Biochemist: The target is the regulatory protein RecX from Bacteroidota: MPARNDLQKWALEMERFCAYQERSTYEIVVKLNRKKVDKEHINDIISHLKANNFLNEPRFVEAYVRGKCNIKGWGPHKIKAGLKAHKISEELIKSGLGNLKLTDQTQLLNAWLNKKRAALRNEPEGPKKTAKIIRFLLSKGFEMPAIMDLVKTS

The starting binder is: VSLAEVLFDDDDDDDDDDDDDEAGRDANRELKKYIRKELARFADYFFTHGDFETGRIAFRLLLAAL

Backbone model:
């Protein structure tokens, strides 16, 4: 059984961890499991962090969606996959993805297409090149109808 | 060169956000499930609606994802 000072130490470490950037509950669980903190104490620390607004999953989702879209250029399905991996509820995921603007997503898809075509400029036109492009755009989390519409018109 | 090699070739992925933690690995697995489901649905849709070239591309991508 860990001492009372250890519990307080872990709680303070998690407060700093949350202050550095928005965190998911899942990230807290993983970090505390690596320190071999038992489940009951992990739950107490999470409750403390939420009660004092160090941990807030809607804020995490908003920051995650904005960051992945604006910095990494991810489409909605890669962002969704990441949020699912953080054990975020489907309701919060739907709400967070609802903040994405269609025009920004279309511009981003076009930018990825142009970049991939430039990278493949030495490959002959044909189904092999087209398949590489489609796979790449799917891997960025964009939807097949948008990909096919763009690839067919350009 | 097989279609699987074309589609899952390691030779260049401009996306460098490999996440070594468990959440990143889980996200990659979830995205692959999404891609397989989308390709199956679109292959079926395009074959059913007579766009056989698009259907064939989607089907070949699906086979490579299996």
């Amino acid at each position: 059984m860990p001492a009372r000072n250890d519990l307080q130490k872990w709680a303070l470490e998690m407060e700093r961890f949350c202050a550095y950037q928005e965190r998911s509950t899942y990230e807290i669980v993983v970090k505390l499991n690596r320190k071999k903190v038992d489940k009951e104490h992990i739950n107490d620390i999470i409750s403390h962090l939420k009660a004092n607004n160090f941990l807030n999953e809607p804020r995490f989702v908003e920051a995650y969606v904005r960051g992945k879209c604006n910095i990494k250029g991810w489409g909605p399905h890669k962002i969704k996959a990441g949020l699912k991996a953080h054990k975020i509820s489907e309701e919060l995921i739907k709400s967070g993805l609802g903040n994405l603007k269609l025009t920004d997503q279309t511009q981003l898809l076009n930018a990825w297409l142009n970049k991939k075509r430039a990278a493949l400029r030495n490959e002959p036109e044909g189904p092999k090149k087209t398949a590489k492009i489609i796979r790449f755009l799917l891997s960025k989390g964009f939807e097949m109808p948008a990909i096919m519409d763009l690839v067919k018109t350009s | 060169v097989s279609l699987a090699e074309v589609l899952f070739d390691d030779d260049d992925d401009d996306d460098d956000d490999d996440d070594d933690d468990e959440a990143g690995r889980d996200a990659n697995r979830e995205l692959k499930k999404y891609i397989r489901k989308e390709l199956a649905r679109f292959a079926d849709y395009f074959f059913t609606h007579g766009d056989f070239e698009t259907g064939r591309i989607a089907f070949r991508l699906l086979l490579a994802a299996l």

Structural biologist: All structures and outcomes here are computed, not measured experimentally.

Biochemist: What happens when binder Phe8 goes to Leu, Tyr34 to Phe and Leu39 to Pro?

Structural biologist: The design scores below the start, with no reliable placement on the target. In the binder's second helix, Tyr34 originally meets target His77 and Leu39 meets Leu138. Proline may disrupt that helix, though its effect isn't isolated.

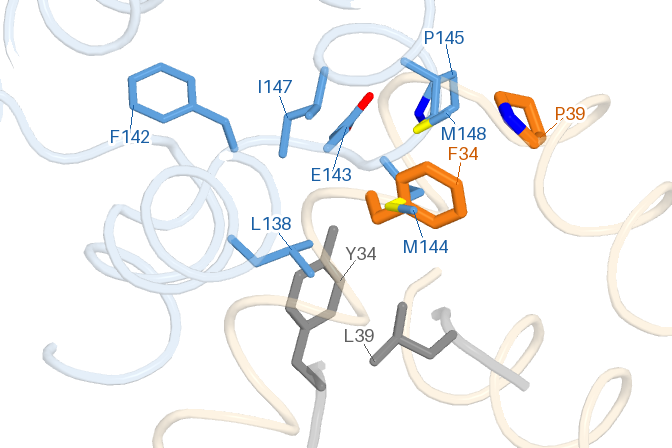
Tyr34 to Phe and Leu39 to Pro, overlaid on the earlier pose near Leu138 and Met144, with old side chains gray, new ones orange and target residues blue. Throughout, dashed lines are the polar contacts of just the one model drawn; only those that persist from model to model count as bonds in the text.

Biochemist: And Val1 to Leu, Val6 to Arg and Glu38 to Leu?

Structural biologist: These are predicted to impair binding, and the placement is again uncertain. Val1 has no stable partner, while Val6 and Glu38 only graze target Lys132 and Met144. Such light contacts explain little, although arginine might repel that lysine.

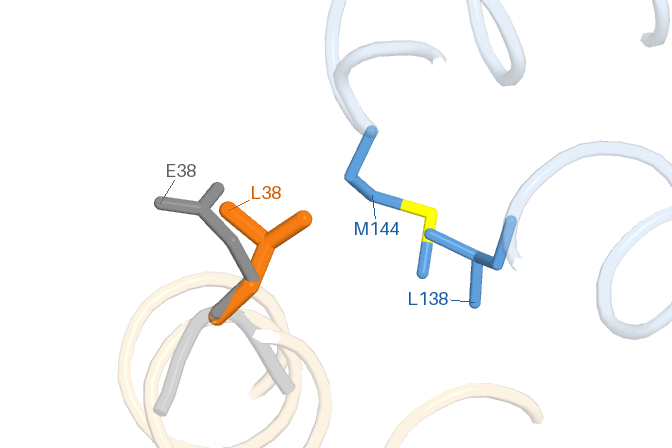
Glu38 to Leu, beside target Leu138 and Met144.

Biochemist: What about Asp26 to Leu, Glu30 to Gln and Ile35 to Phe, in the second helix?

Structural biologist: They are predicted to be deleterious, leaving no trustworthy pose. Leucine cannot keep Asp26's salt bridge to target Lys87, glutamine removes a charge beside Ala81, and phenylalanine may crowd Leu138.

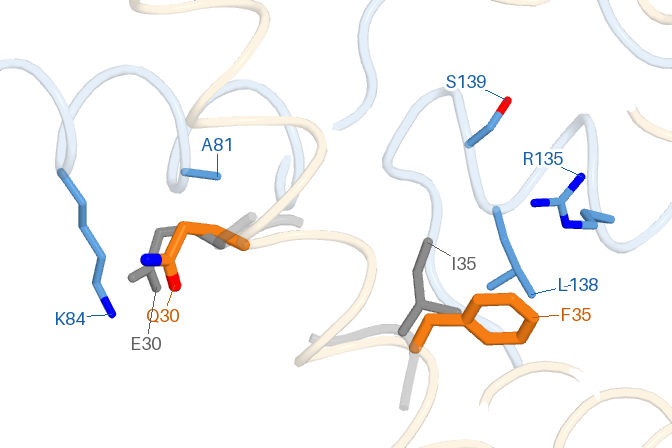
Ile35 to Phe and Glu30 to Gln, near target Ala81 and Leu138.

Biochemist: Val6 to Ala, Asp12 to Asn and Asp51 to Glu?

Structural biologist: That combination is predicted to be neutral, so the start remains the template. The binder shifts, position 6 leaves target Lys132, and loop position 12 still has no partner. Position 51 loses its salt bridge to target Lys152, suggesting that pairing is dispensable.

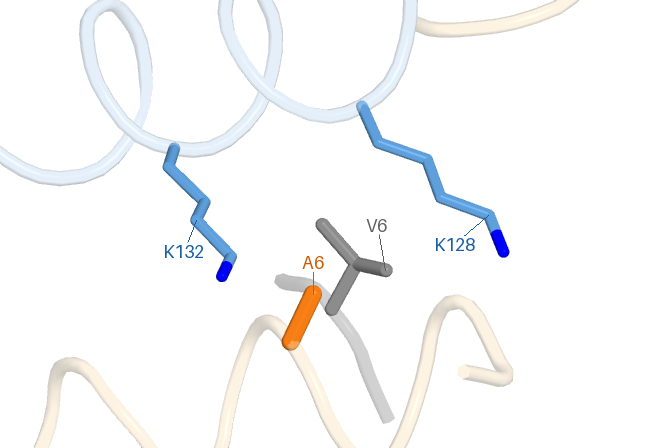
Val6 to Ala, near target Lys128 and Lys132.

Biochemist: How do Asp19 to Glu, Ala23 to Val and Ile57 to Tyr fare?

Structural biologist: They are predicted to improve binding, giving a new template. In the acidic loop, the longer Glu19 reaches target Tyr64 and His86 with hydrogen bonds. Val23 nestles against target Tyr26, Ala85 and His86, which alanine only brushed. Tyr57, in the third helix, just grazes target Ala131, so the other mutations seem likelier contributors.

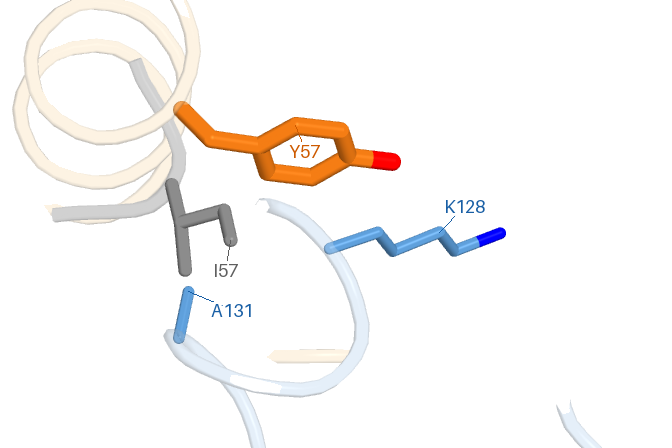
Ile57 to Tyr near target Lys128 and Ala131, with the old binder overlaid on the new pose.

Biochemist: Then Asp11 to Leu, Ala27 to Ile and Ala58 to Leu?

Structural biologist: This design scores far above the template and replaces it. Ile27 fits against target Trp74, Ala81 and Gly82, and Leu58 reaches Ala131 and Ile134, where the alanines made little or no contact. Both plausibly bury more nonpolar surface, while loop residue Leu11 only skims target Ser139. Glu19 also gains a salt bridge to target Lys68.

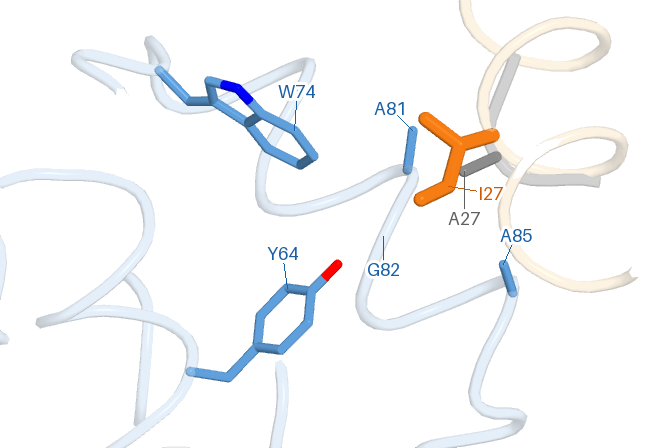
Ala27 to Ile, beside target Trp74, Ala81 and Gly82.

Biochemist: What of Asn28 to Arg, Leu31 to Asn and Leu61 to Gln?

Structural biologist: They are predicted to be tolerated, without gain, so the template stays. Position 28 has no partner either way. Asn31 still meets target Lys78, and Gln61 still meets Ala131 and Arg135, so neither spot seems to require leucine.

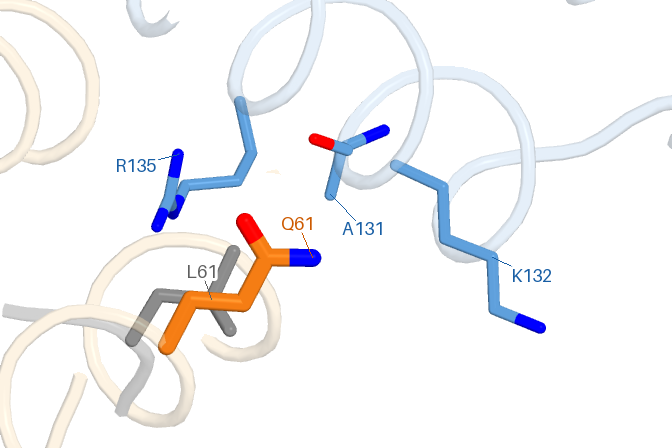
Leu61 to Gln, beside target Ala131 and Arg135.

Biochemist: And Leu7 to Phe, Asp20 to Tyr and Glu38 to Asp?

Structural biologist: Again the prediction is neutral, and the template holds. Position 7 loses a backbone hydrogen bond with target Arg135, while Asp38 stays against Leu138. Loop position 20 trades a salt bridge to target Arg34 for contact with Phe17 and Glu27, perhaps an even exchange.

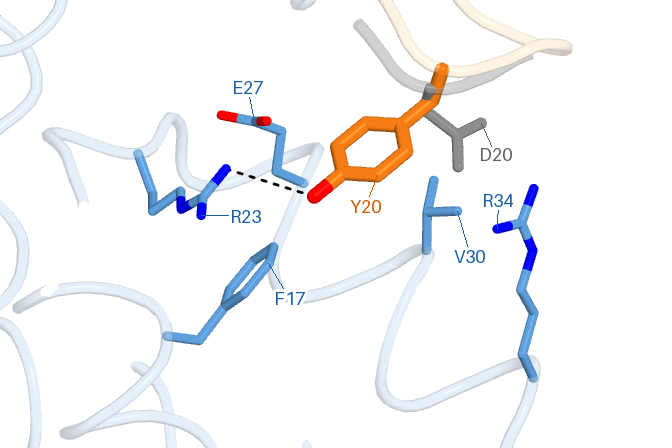
Asp20 to Tyr, near target Phe17, Glu27 and Arg34.

Biochemist: Asp18 to Ser, Phe42 to Tyr, Tyr45 to Glu and Tyr57 to Ala?

Structural biologist: Together they are predicted to be severely damaging. Phe42, in the second helix, lies among target Ile134, Leu138, Met144, Ile147 and Met148. Tyrosine keeps only Met144, perhaps because its hydroxyl suits that greasy patch poorly. Glu45 loses Tyr45's hold on target Met144, Met148 and Lys152, and Ala57 makes only faint contact. Ser18's new hydrogen bond to target Lys68 doesn't compensate.

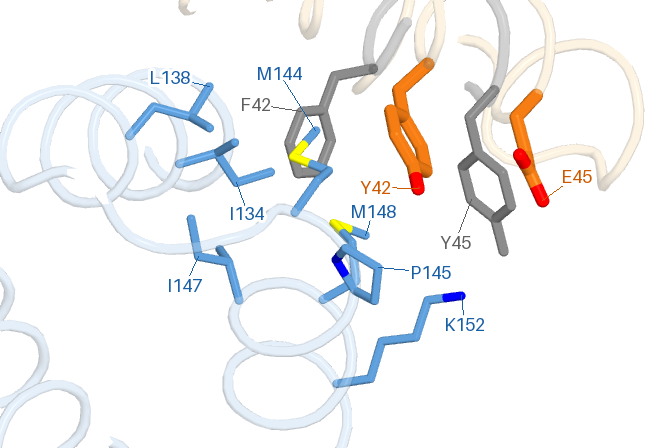
Phe42 to Tyr and Tyr45 to Glu, near target Leu138, Met144, Met148 and Lys152.

Biochemist: How about Leu11 to Gln, Asp26 to Asn and Leu58 to Lys?

Structural biologist: The design scores far below the template. Lys58 abandons target Ala131 and Ile134, plausibly because a charge is costly to bury there. The binder shifts, and Phe42 loses much of its patch. Gln11 and Asn26 also loosen contacts with target Ser139 and Ala85.

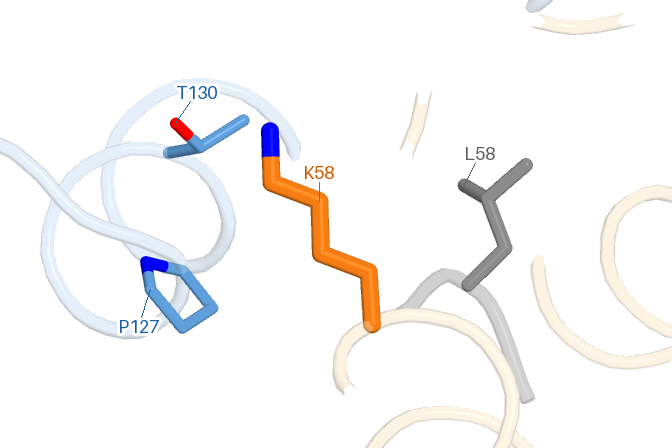
Leu58 to Lys near target Pro127 and Thr130, with the old binder overlaid on the new pose.

Biochemist: And Phe8 to Tyr, Glu53 to Met and Leu58 to Trp?

Structural biologist: These are predicted to impair binding greatly. Trp58 trades target Ala131 for Met148, and Phe42 loses Ile134, suggesting the large ring crowds its neighbour. Met53 also leaves target Pro127, and Tyr8 loses a light contact with Arg135.

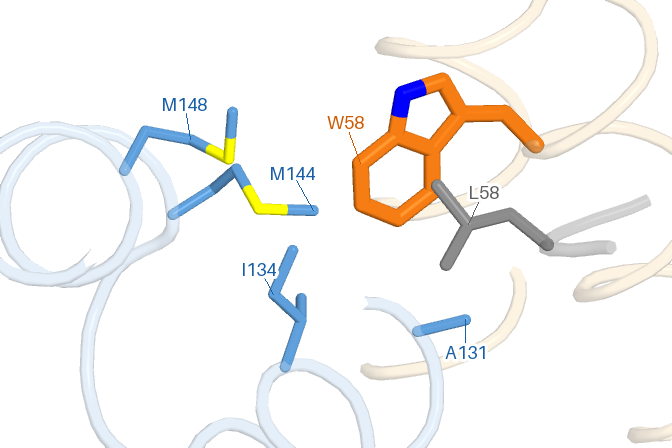
Leu58 to Trp, among target Ala131, Ile134 and Met148.

Biochemist: What follows from Asp17 to Tyr, Glu19 to Ser, Val23 to Trp and Leu31 to Arg?

Structural biologist: The set is predicted to be strongly deleterious. Ser19 loses glutamate's bonds to target Tyr64, His86 and Lys68, and Arg31 puts positive charge near Lys78 and Arg135. Either could outweigh Trp23's added contact with target Glu27 and Ala85. Tyr17 gives up only a faint touch on target Lys72.

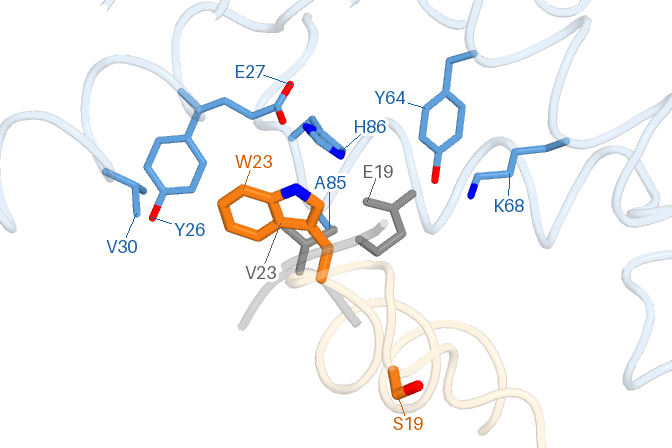
Val23 to Trp and Glu19 to Ser, near target Tyr26, Tyr64, Lys68 and His86.

Biochemist: Val6 to Leu, Leu31 to Asn, Ile35 to Val and Glu38 to Gly?

Structural biologist: This design is predicted to be beneficial and becomes the template. Leu6 has no partner, but Asn31 keeps target Lys78 and adds a hydrogen bond to the Ser139 backbone. Val35 retains target Leu138 and Ser139, while Gly38 only grazes the surface. The smaller residues may let the second helix settle closer, since Tyr34 and Lys37 now reach target Met144. Asn31 appeared earlier in a neutral design, so it may not suffice.

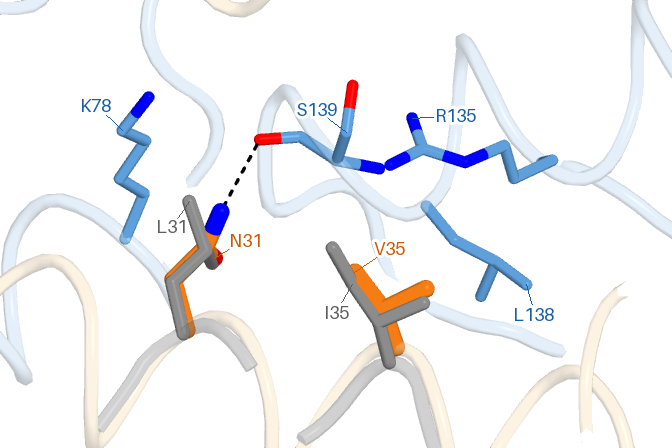
Ile35 to Val and Leu31 to Asn, near target Lys78, Leu138 and Ser139.

Biochemist: What about Asp9 to Tyr, Asp10 to Glu and Phe46 to Trp?

Structural biologist: They score far below the template. Trp46 loses phenylalanine's contacts with target Ile134 and Val151, perhaps through excess bulk. The binder shifts, pulling Tyr34, Lys37 and Arg41 off target Met144. Tyr9 brushes target Lys132 and Glu10 pairs with Lys116, apparently too little in return.

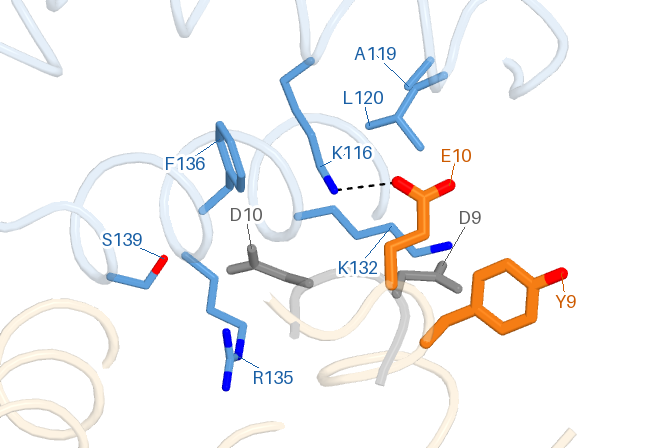
Asp10 to Glu and Asp9 to Tyr, near target Lys116 and Lys132.

Biochemist: And Leu6 to Asp, Val23 to Asn and Asn31 to Tyr?

Structural biologist: Those are predicted to impair binding. The pose shifts, and Asp6 skims target Lys128 and Lys132. Asn23 hydrogen-bonds to target His86 but leaves Tyr26, while Tyr31 loses the bond to the Ser139 backbone. Those losses may outweigh the new salt bridges from the acidic loop.

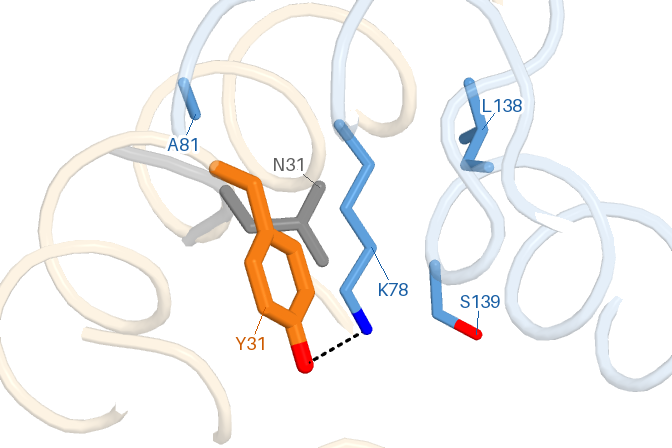
Asn31 to Tyr, beside target Lys78 and Ser139.

Biochemist: Val23 to Thr, Ile27 to Tyr, Val35 to Trp and Leu39 to Tyr?

Structural biologist: This design is predicted to be damaging. All four second-helix positions keep their partners, and Tyr27 adds a hydrogen bond to target Lys78. However, Asn31 loses target Lys78 and Ser139, so the added rings may displace it.

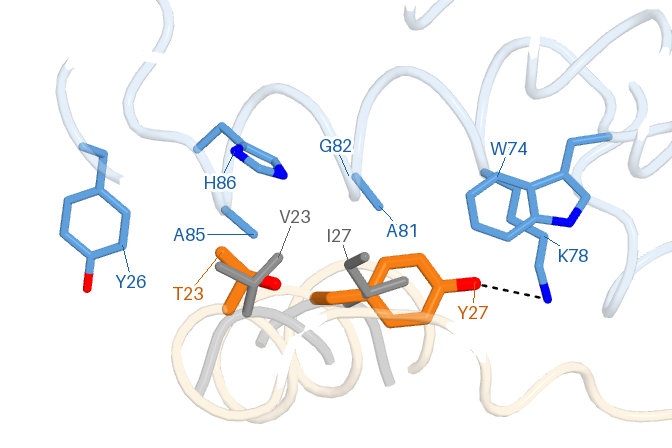
Ile27 to Tyr and Val23 to Thr, near target Tyr26, Trp74, Lys78 and His86.

Biochemist: And Glu30 to Tyr, Lys37 to Arg, Phe42 to Arg and Leu58 to Phe?

Structural biologist: They score far below the template, with no dependable pose. Arg42 would put charge into the target's nonpolar patch, a likely cause, and Phe58 may crowd Ile134. What happens to the contacts of positions 30 and 37 with target Ala81 and Met144 is unknown.

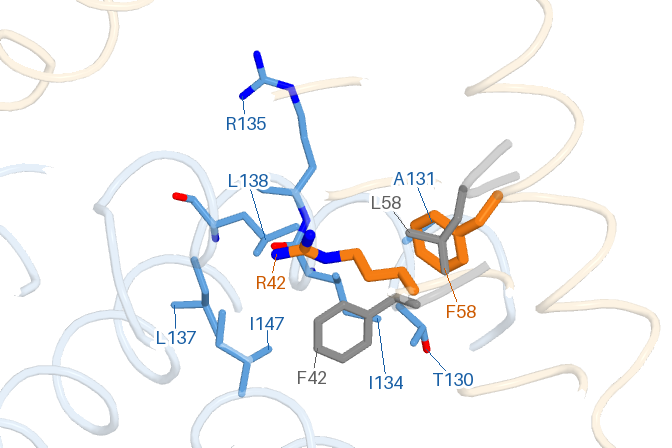
Phe42 to Arg and Leu58 to Phe, overlaid on the earlier pose near target Ile134, Leu138 and Ile147.

Biochemist: Which design is best overall?

Structural biologist: The one combining Glu19, Val23 and Tyr57, then Leu11, Ile27 and Leu58, then Leu6, Asn31, Val35 and Gly38. It scores far above the start, with a confidently modelled interface: VSLAELLFDDLDDDDDDDEDDEVGRDINRENKKYVRKGLARFADYFFTHGDFETGRYLFRLLLAAL

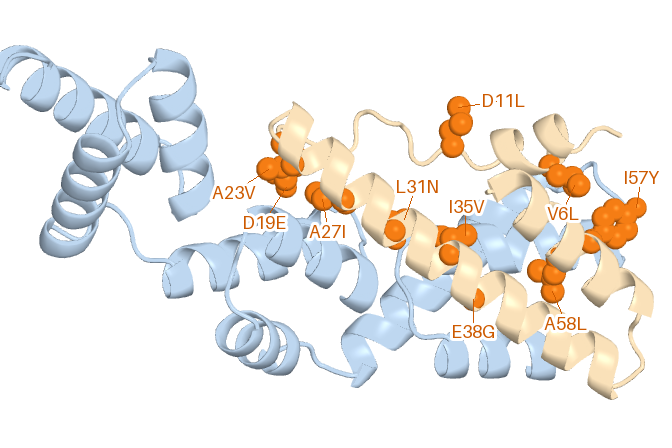
The final complex, with the target pale blue, the binder pale orange and side chains that differ from the start as orange spheres.

Biochemist: So what does this target want from a binder?

Structural biologist: The predictions favor nonpolar side chains of the right size: Phe42, Phe46 and Leu58 around target Ile134, Tyr45 against Met148, and Val23 and Ile27 against Tyr26 and Trp74. They also favor Glu19 reaching target Tyr64, Lys68 and His86, Asn31 bonding to the Ser139 backbone, and small residues at 35 and 38, with Tyr34 against Met144. Mutations came in groups, so individual roles are inferred. The predictions argue against polar or charged groups at 42 and 58, larger rings at 35, 46 and 58, positive charge at 31, and proline within the second helix.